The target was a VRR-NUC domain-containing protein, a member of a nuclease family. Its site combined a hydrophobic patch, formed by several strands, a helix and nearby loops, with a stretch of strand whose backbone was open to hydrogen bonding.

Target sequence: MRESALERKLKTAVENLGGECIKFTSPGRRGVPDRICLFKNSRIAFVEMKAPGGKLHPLQEKCKRDFEKLGFQVWVIDSEIGIRDFVEGFR

The starting binder was a 116-residue nanobody: QLQLVESGGGLVQAGGSLRLSCTASGSTTLMGWFRQGPGKEREFVAVIFWSDGTAYYVDSVKGRFTISRDNAKNTLYLQMNSLKSEDTAVYYCAAIDAGGNIFRYWGKGTRVTVSS

This is the structural model for those sequences.
Amino acid sequence: MRESALERKLKTAVENLGGECIKFTSPGRRGVPDRICLFKNSRIAFVEMKAPGGKLHPLQEKCKRDFEKLGFQVWVIDSEIGIRDFVEGFR
Amino acid sequence: QLQLVESGGGLVQAGGSLRLSCTASGSTTLMGWFRQGPGKEREFVAVIFWSDGTAYYVDSVKGRFTISRDNAKNTLYLQMNSLKSEDTAVYYCAAIDAGGNIFRYWGKGTRVTVSS
């Protein structure tokens, strides 16, 4: 399955919970996750979508660690099962 | 308890500009703007990481809105340019909790009305 198809499935799954999944880029910080997902009760999580079997770039790994040190959840998702597991944690 | 106070809302013609401000009573790691249009649910507009100014925007406002902050004044800003009628909403300042997962602190909102 292409990364773009997984991205559409993620957006749908988050919207089914009443949330929003927003693609964004940051000119001031490299390696940031390319999605922020907003859930009810003002909860957020960052998501990096990969094609199946895809790996994080070293800058993405560093950014993930930095965000996690600040207390943010950062998920790396490369499958439909990964999408299901992610949204189930925010149900 | 972090308190947030918005200001700068008003009536503006389409194509115009407004600058919103939000003064915080203390520090936090992530602040942002949300908005609620007539008959709609509250939606994300923009967020900024307080330490380094890294910012994220919803697609519908990219290129038109700029979020920024002034560390010395504990003040968050939203510069809104090229305003459209669809930008009409109450704009809320929000800040994330210590756990980093929930926007727990909210201002009372400032109303922006964009007339055609």

Numbering runs sequentially along each chain and follows no antibody scheme. None of these binders was made or tested, so every structure and binding effect is a prediction. Each mutant was built on the best design so far, the incumbent, and compared with it. Edits always refer to the binder.

The first mutant was p.Asp52Glu + p.Tyr56Glu + p.Asn101Gln. Asp52 had formed a salt bridge with target Arg29, Tyr56 had rested on target Phe24 and Val32, and Asn101 had paired its backbone with that of target Ile44. In our computational screen, the combination was predicted to weaken binding. No reliable binding pose emerged. Putting a charge against hydrophobic residues at position 56 was a plausible cause, though no edit was isolated.

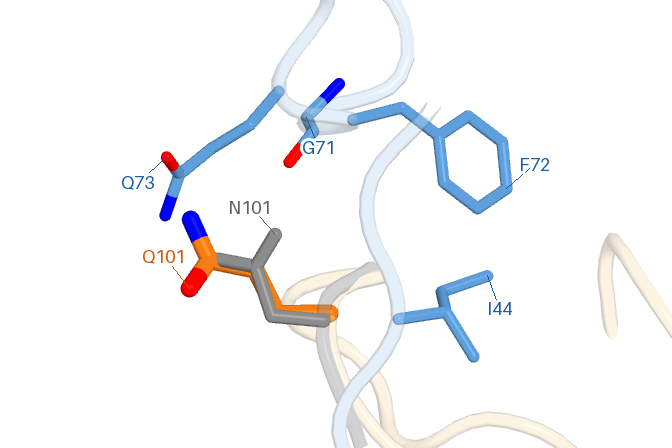
The p.Asn101Gln edit, overlaid on the earlier pose, with the old side chain gray, the new one orange, and target Ile44, Gly71, Phe72 and Gln73 blue. In every panel, a dashed line is a polar contact in that particular model; the description keeps to bonds found in a majority of the models.

Next came p.Leu30Tyr + p.Phe49Arg + p.Ile102Leu. Leu30 had touched target Phe72, Phe49 had nestled among target Phe46, Phe67, Leu70 and Phe72, and Ile102 had lain against target Ser42 and Arg43. What these edits did, basically, was reduce predicted binding. The nanobody could not be placed with confidence. Arginine was the chief suspect, since burying a charge in an oily cluster is costly.

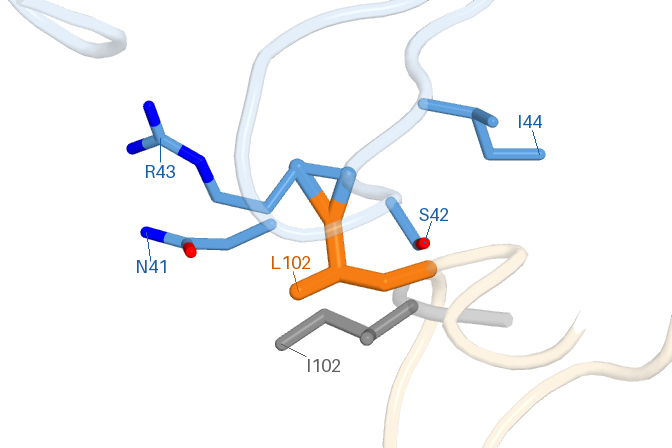
The p.Ile102Leu edit beside target Asn41, Ser42, Arg43 and Ile44.

The single edit p.Phe103Asn changed a residue that hydrogen-bonded to target Ser42 through its backbone and leaned on target Ile44. The predicted call: reduced binding. The complex had no dependable pose, perhaps because a small polar side chain could not cover Ile44 as the ring had.

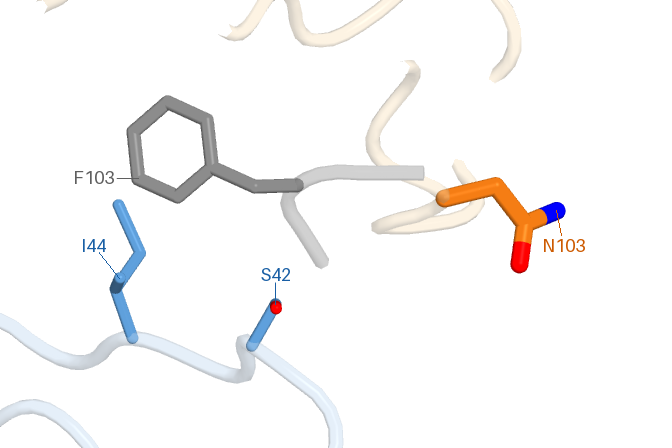
The p.Phe103Asn edit, overlaid on the earlier pose, near target Ser42 and Ile44.

With p.Phe103Leu, the same ring beside target Ser42 and Ile44 became an aliphatic side chain. In our screen, this was predicted to weaken binding. Again the placement was uncertain, suggesting that position 103 needed the size or flat shape of phenylalanine as well as its hydrophobicity.

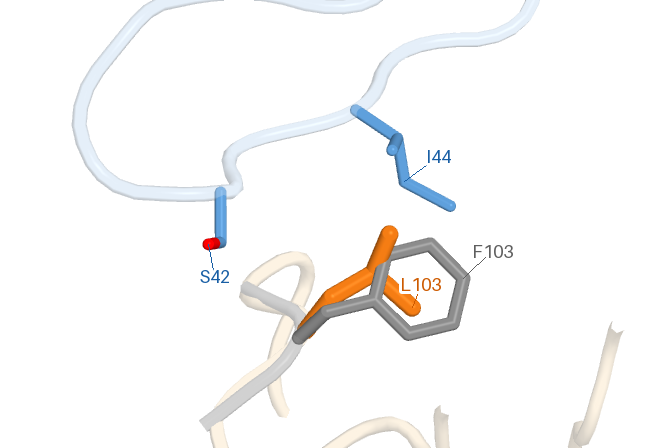
The p.Phe103Leu edit near target Ser42 and Ile44.

The edit p.Tyr56Phe removed the hydroxyl from the ring lying against target Phe24 and Val32. What it did, basically, was lower predicted binding. No convincing pose remained. The starting contacts did not explain this, as they included no hydrogen bond for that hydroxyl.

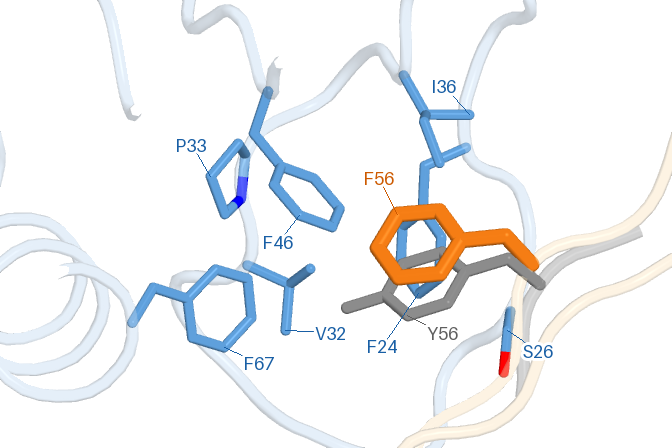
The p.Tyr56Phe edit among target residues including Phe24, Val32, Pro33 and Ile36.

In p.Leu30Phe, the leucine touching target Phe72 became an aromatic ring. The prediction: weaker binding. The mutant lacked a well-defined pose. Aromatic rings often pack well together, but this spot may have had too little room for a larger, stiffer side chain, which would also fit the earlier tyrosine.

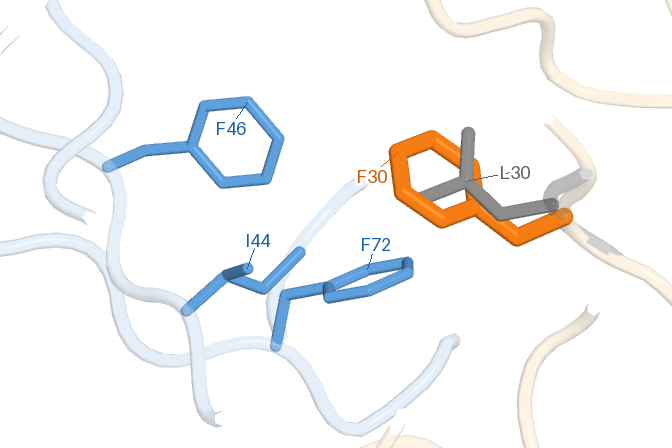
The p.Leu30Phe edit near target Ile44, Phe46 and Phe72.

The mutant p.Ile102Pro + p.Phe103Met altered neighbours that ran along target Ser42, Arg43 and Ile44. Our screen predicted that the pair would weaken binding. It gave no trustworthy pose. Proline might have distorted the backbone pairing, methionine might have been a poor substitute for the ring, or both.

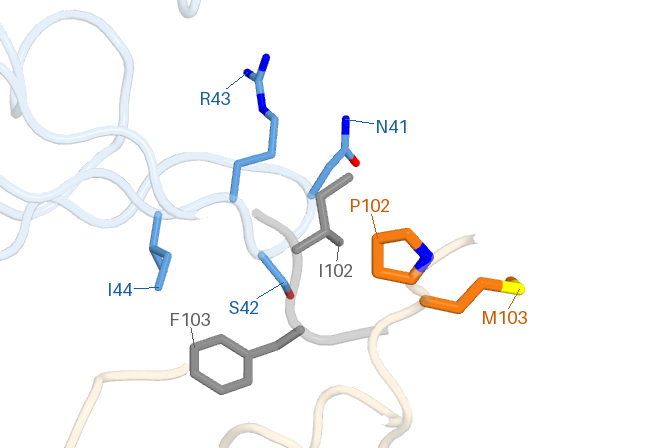
The p.Ile102Pro + p.Phe103Met edits, overlaid on the earlier pose, along target Asn41 to Ile44.

Then came p.Ala55Leu + p.Tyr56Gln + p.Ile102Thr. Ala55 had only grazed target Ser26, while Tyr56 had covered target Phe24 and Val32, and Ile102 had met target Ser42 and Arg43. Basically, the set reduced predicted binding. With no reliable pose to inspect, losing the tyrosine was a reasonable guess at the cause. The starting design remained the incumbent.

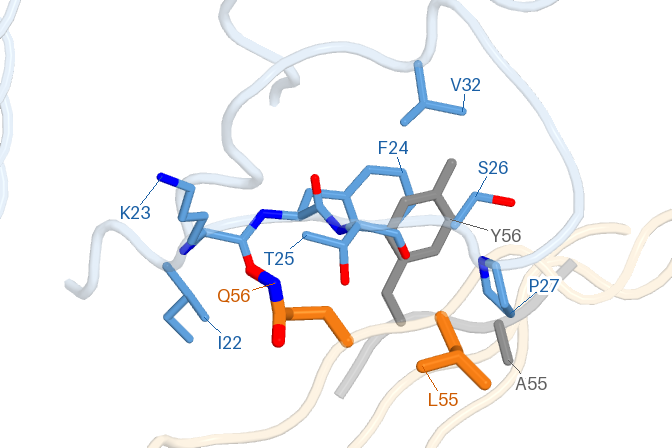
The p.Ala55Leu + p.Tyr56Gln edits near target residues including Phe24, Ser26 and Val32.

In p.Phe49Ile + p.Ala55Thr + p.Ile102Gln, the edits fell on the ring amid target Phe46, Phe67, Leu70 and Phe72, the alanine near target Ser26, and the isoleucine against target Ser42 and Arg43. The predicted call: enhanced binding, making this the incumbent.

Ile49 kept hydrophobic contact with target Phe67 and Phe72, and Thr55 brushed target Phe24. Gln102 lay against target Arg43 and hydrogen-bonded to the backbone of target Asn41. The unedited Tyr56 also gained a hydrogen bond to the backbone of target Pro33 and contact with target Ile36. A smaller residue at 49 and a polar one at 102 may have let the nanobody settle differently, but the credit belonged to the set.

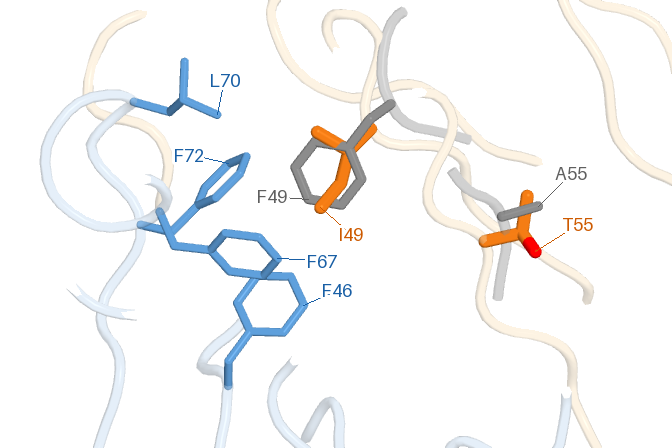
The p.Phe49Ile + p.Ala55Thr edits with target Phe46, Phe67, Leu70 and Phe72.

On that background, p.Thr54Ile replaced a threonine resting on target Val32. In our computational screen, it was predicted to strengthen binding, and it was carried forward. Ile54 kept that contact and also reached target Arg29 and Phe67. Isoleucine branches like threonine but is longer and nonpolar, which probably suited this hydrophobic surface.

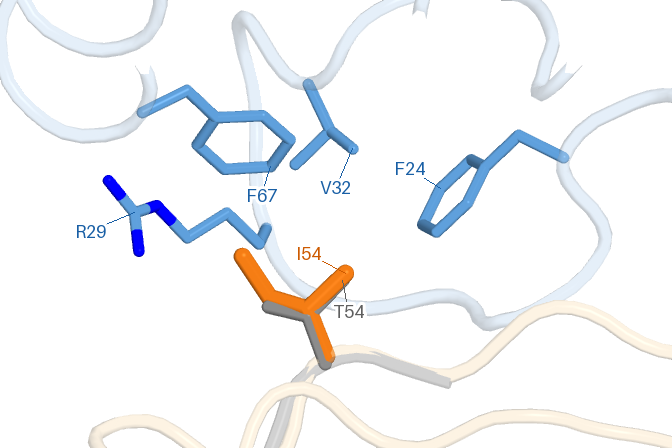
The p.Thr54Ile edit among target Phe24, Arg29, Val32 and Phe67.

The edit p.Tyr56Trp enlarged a residue that by now touched target Phe24, Arg35, Ile36 and Phe46 and hydrogen-bonded to the Pro33 backbone. What it did, basically, was cut predicted binding sharply. Tryptophan found plenty of hydrophobic company in target Phe24, Val32, Ile36, Phe46 and Phe67, but lost the Pro33 bond and the Arg35 contact. Together with the phenylalanine result, this suggested that the site favored tyrosine's particular combination of ring and hydroxyl.

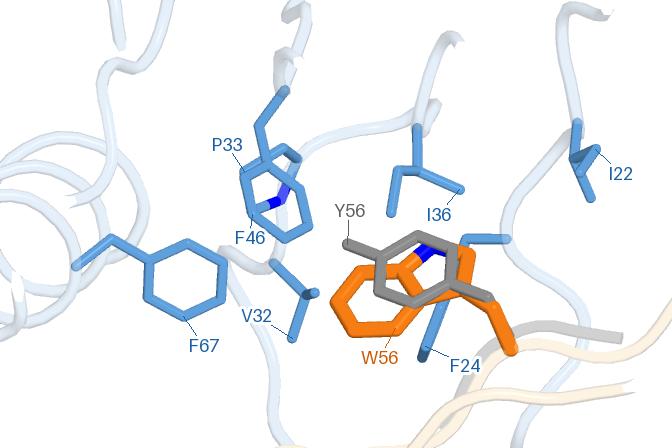
The p.Tyr56Trp edit among target residues including Phe24, Pro33, Ile36 and Phe46.

The mutant p.Asp97Glu + p.Ala98Gly changed residues in the nanobody's third binding loop that had no lasting contact with the target. The prediction: enhanced binding, so both edits joined the incumbent. Neither new residue engaged the target steadily either. Elsewhere, the backbone of binder Phe44 gained a hydrogen bond to target Glu20, while binder Phe103 lost contact with target Leu38. The benefit was presumably indirect, perhaps through a change in loop shape.

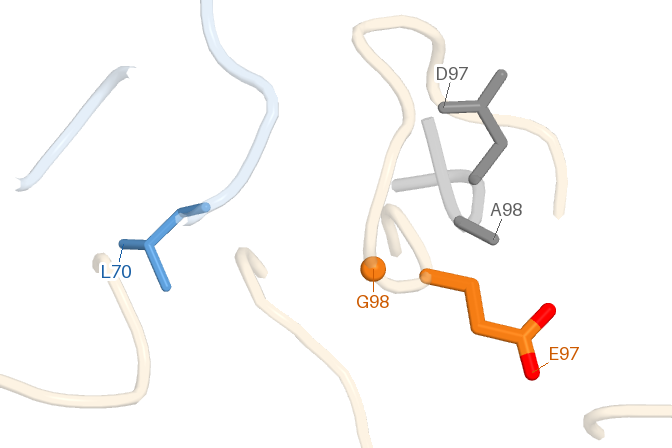
The p.Asp97Glu + p.Ala98Gly edits with target Leu70.

Next door, p.Gly99Arg put a long, charged side chain where glycine had skimmed target Leu70 and Gly71. In our screen, it was predicted to leave binding about the same, and it was not kept. Arg99 pressed against both residues and hydrogen-bonded to the backbones of target Glu68 and Lys69. However, binder Ile49 lost a contact it had by then with target Phe46, and binder Glu43 came close to the like-charged target Glu20. The gains and costs may have cancelled.

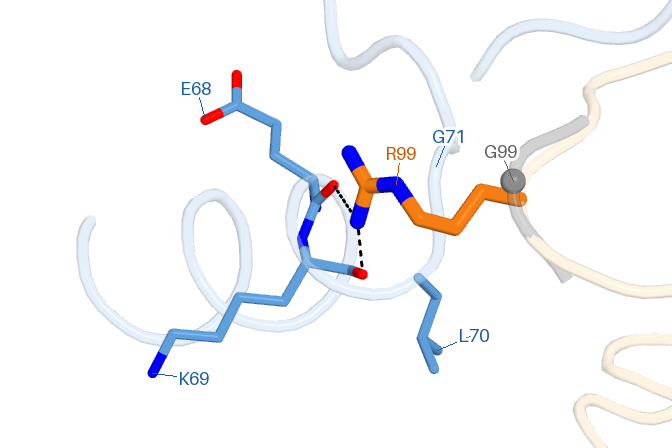
The p.Gly99Arg edit beside target Glu68, Lys69, Leu70 and Gly71.

Another mutant combined p.Thr29Ser + p.Ser51Phe + p.Gln102Glu. Thr29 had lightly touched target Leu70 and Phe72, Ser51 had grazed that same leucine, and Gln102 had bonded to the target's Asn41 backbone while resting on Asn41 and Arg43. What the trio did was reduce predicted binding greatly. Contacts at 29 and 51 stayed marginal. Glu102 kept only Arg43, and the bond between binder Phe44 and target Glu20 disappeared. Glutamate lacks glutamine's hydrogen-bond donor, a likely explanation, although the other edits could have contributed.

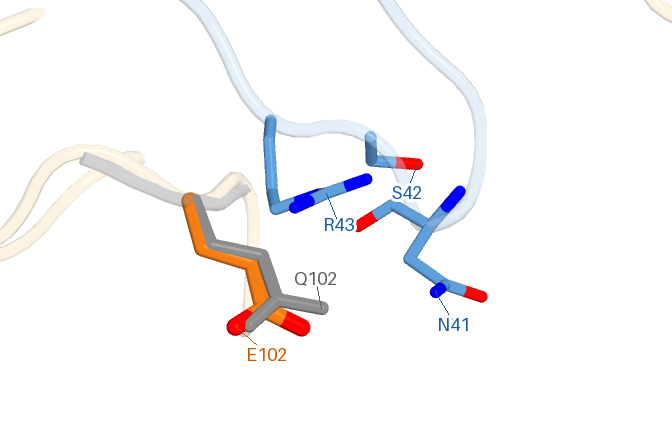
The p.Gln102Glu edit beside target Asn41, Ser42 and Arg43.

In p.Gly99Ile + p.Gln102Met + p.Phe103His, the edits replaced the glycine near target Leu70 and Gly71, the glutamine bonded to target Asn41, and the ring against target Ser42 and Ile44. The predicted call: much weaker binding. No credible pose was found. Methionine could not supply glutamine's side-chain bond, and histidine is more polar than phenylalanine, so the grip along the target strand may have suffered twice.

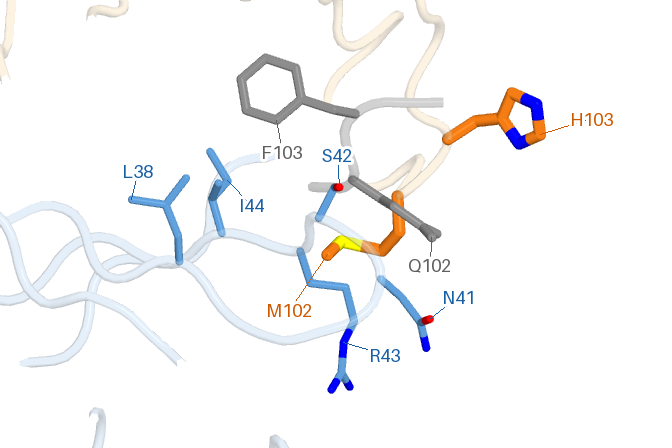
The p.Gln102Met + p.Phe103His edits, overlaid on the earlier pose, near target Leu38 and Asn41 to Ile44.

The mutant p.Ile49Arg + p.Ile54Thr changed Ile49, which touched target Phe46 and Phe67, and Ile54, which touched target Phe24, Arg29, Val32 and Phe67. In our computational screen, it was predicted to weaken binding severely. The nanobody's placement became uncertain. Restoring threonine undid an earlier gain, but Thr54 had been compatible with a defined pose before. That pointed to Arg49, which had now twice accompanied the loss of one.

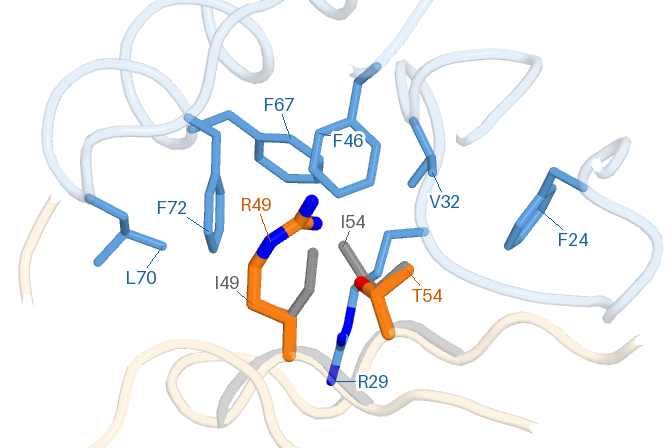
The p.Ile49Arg + p.Ile54Thr edits, overlaid on the earlier pose, among target residues including Phe24, Val32, Phe46 and Phe67.

The best design overall therefore carried p.Phe49Ile + p.Thr54Ile + p.Ala55Thr + p.Asp97Glu + p.Ala98Gly + p.Ile102Gln. It was predicted to bind far better than the start, with moderate confidence in its modelled interface.

Final sequence: QLQLVESGGGLVQAGGSLRLSCTASGSTTLMGWFRQGPGKEREFVAVIIWSDGITYYVDSVKGRFTISRDNAKNTLYLQMNSLKSEDTAVYYCAAIEGGGNQFRYWGKGTRVTVSS

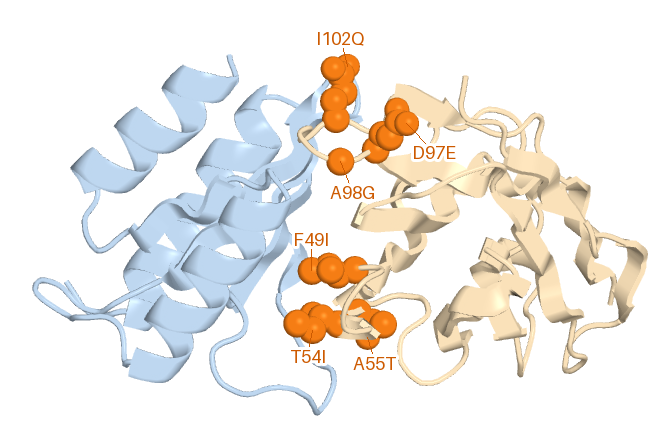
The whole final complex, with the target pale blue, the binder pale orange, and side chains that differ from the start as orange spheres.

Against this target, the predictions favored a closely fitted hydrophobic surface supported by hydrogen bonds to the target's backbone. Over the patch around target Phe24, Phe46 and Phe67, that meant isoleucines at binder positions 49 and 54, and a tyrosine at 56 able to bond to target Pro33. Of the retained edits, only Ile54 was shown to help on its own. Binder Leu30 covered target Phe72, while binder Phe34 and Phe44 covered target Leu38.

Along target Asn41 to Ile44, the predictions favored backbone pairing through binder positions 101 and 103, a hydrogen-bond donor such as glutamine at 102, and phenylalanine at 103. Glu97 and Gly98 appeared to help together without steady contacts of their own. The predictions argued against replacing Tyr56 or Phe103, even with similar residues, and against an aromatic ring at 30. On the less direct evidence of combined edits, they also disfavored arginine at 49 and glutamate or proline at 102.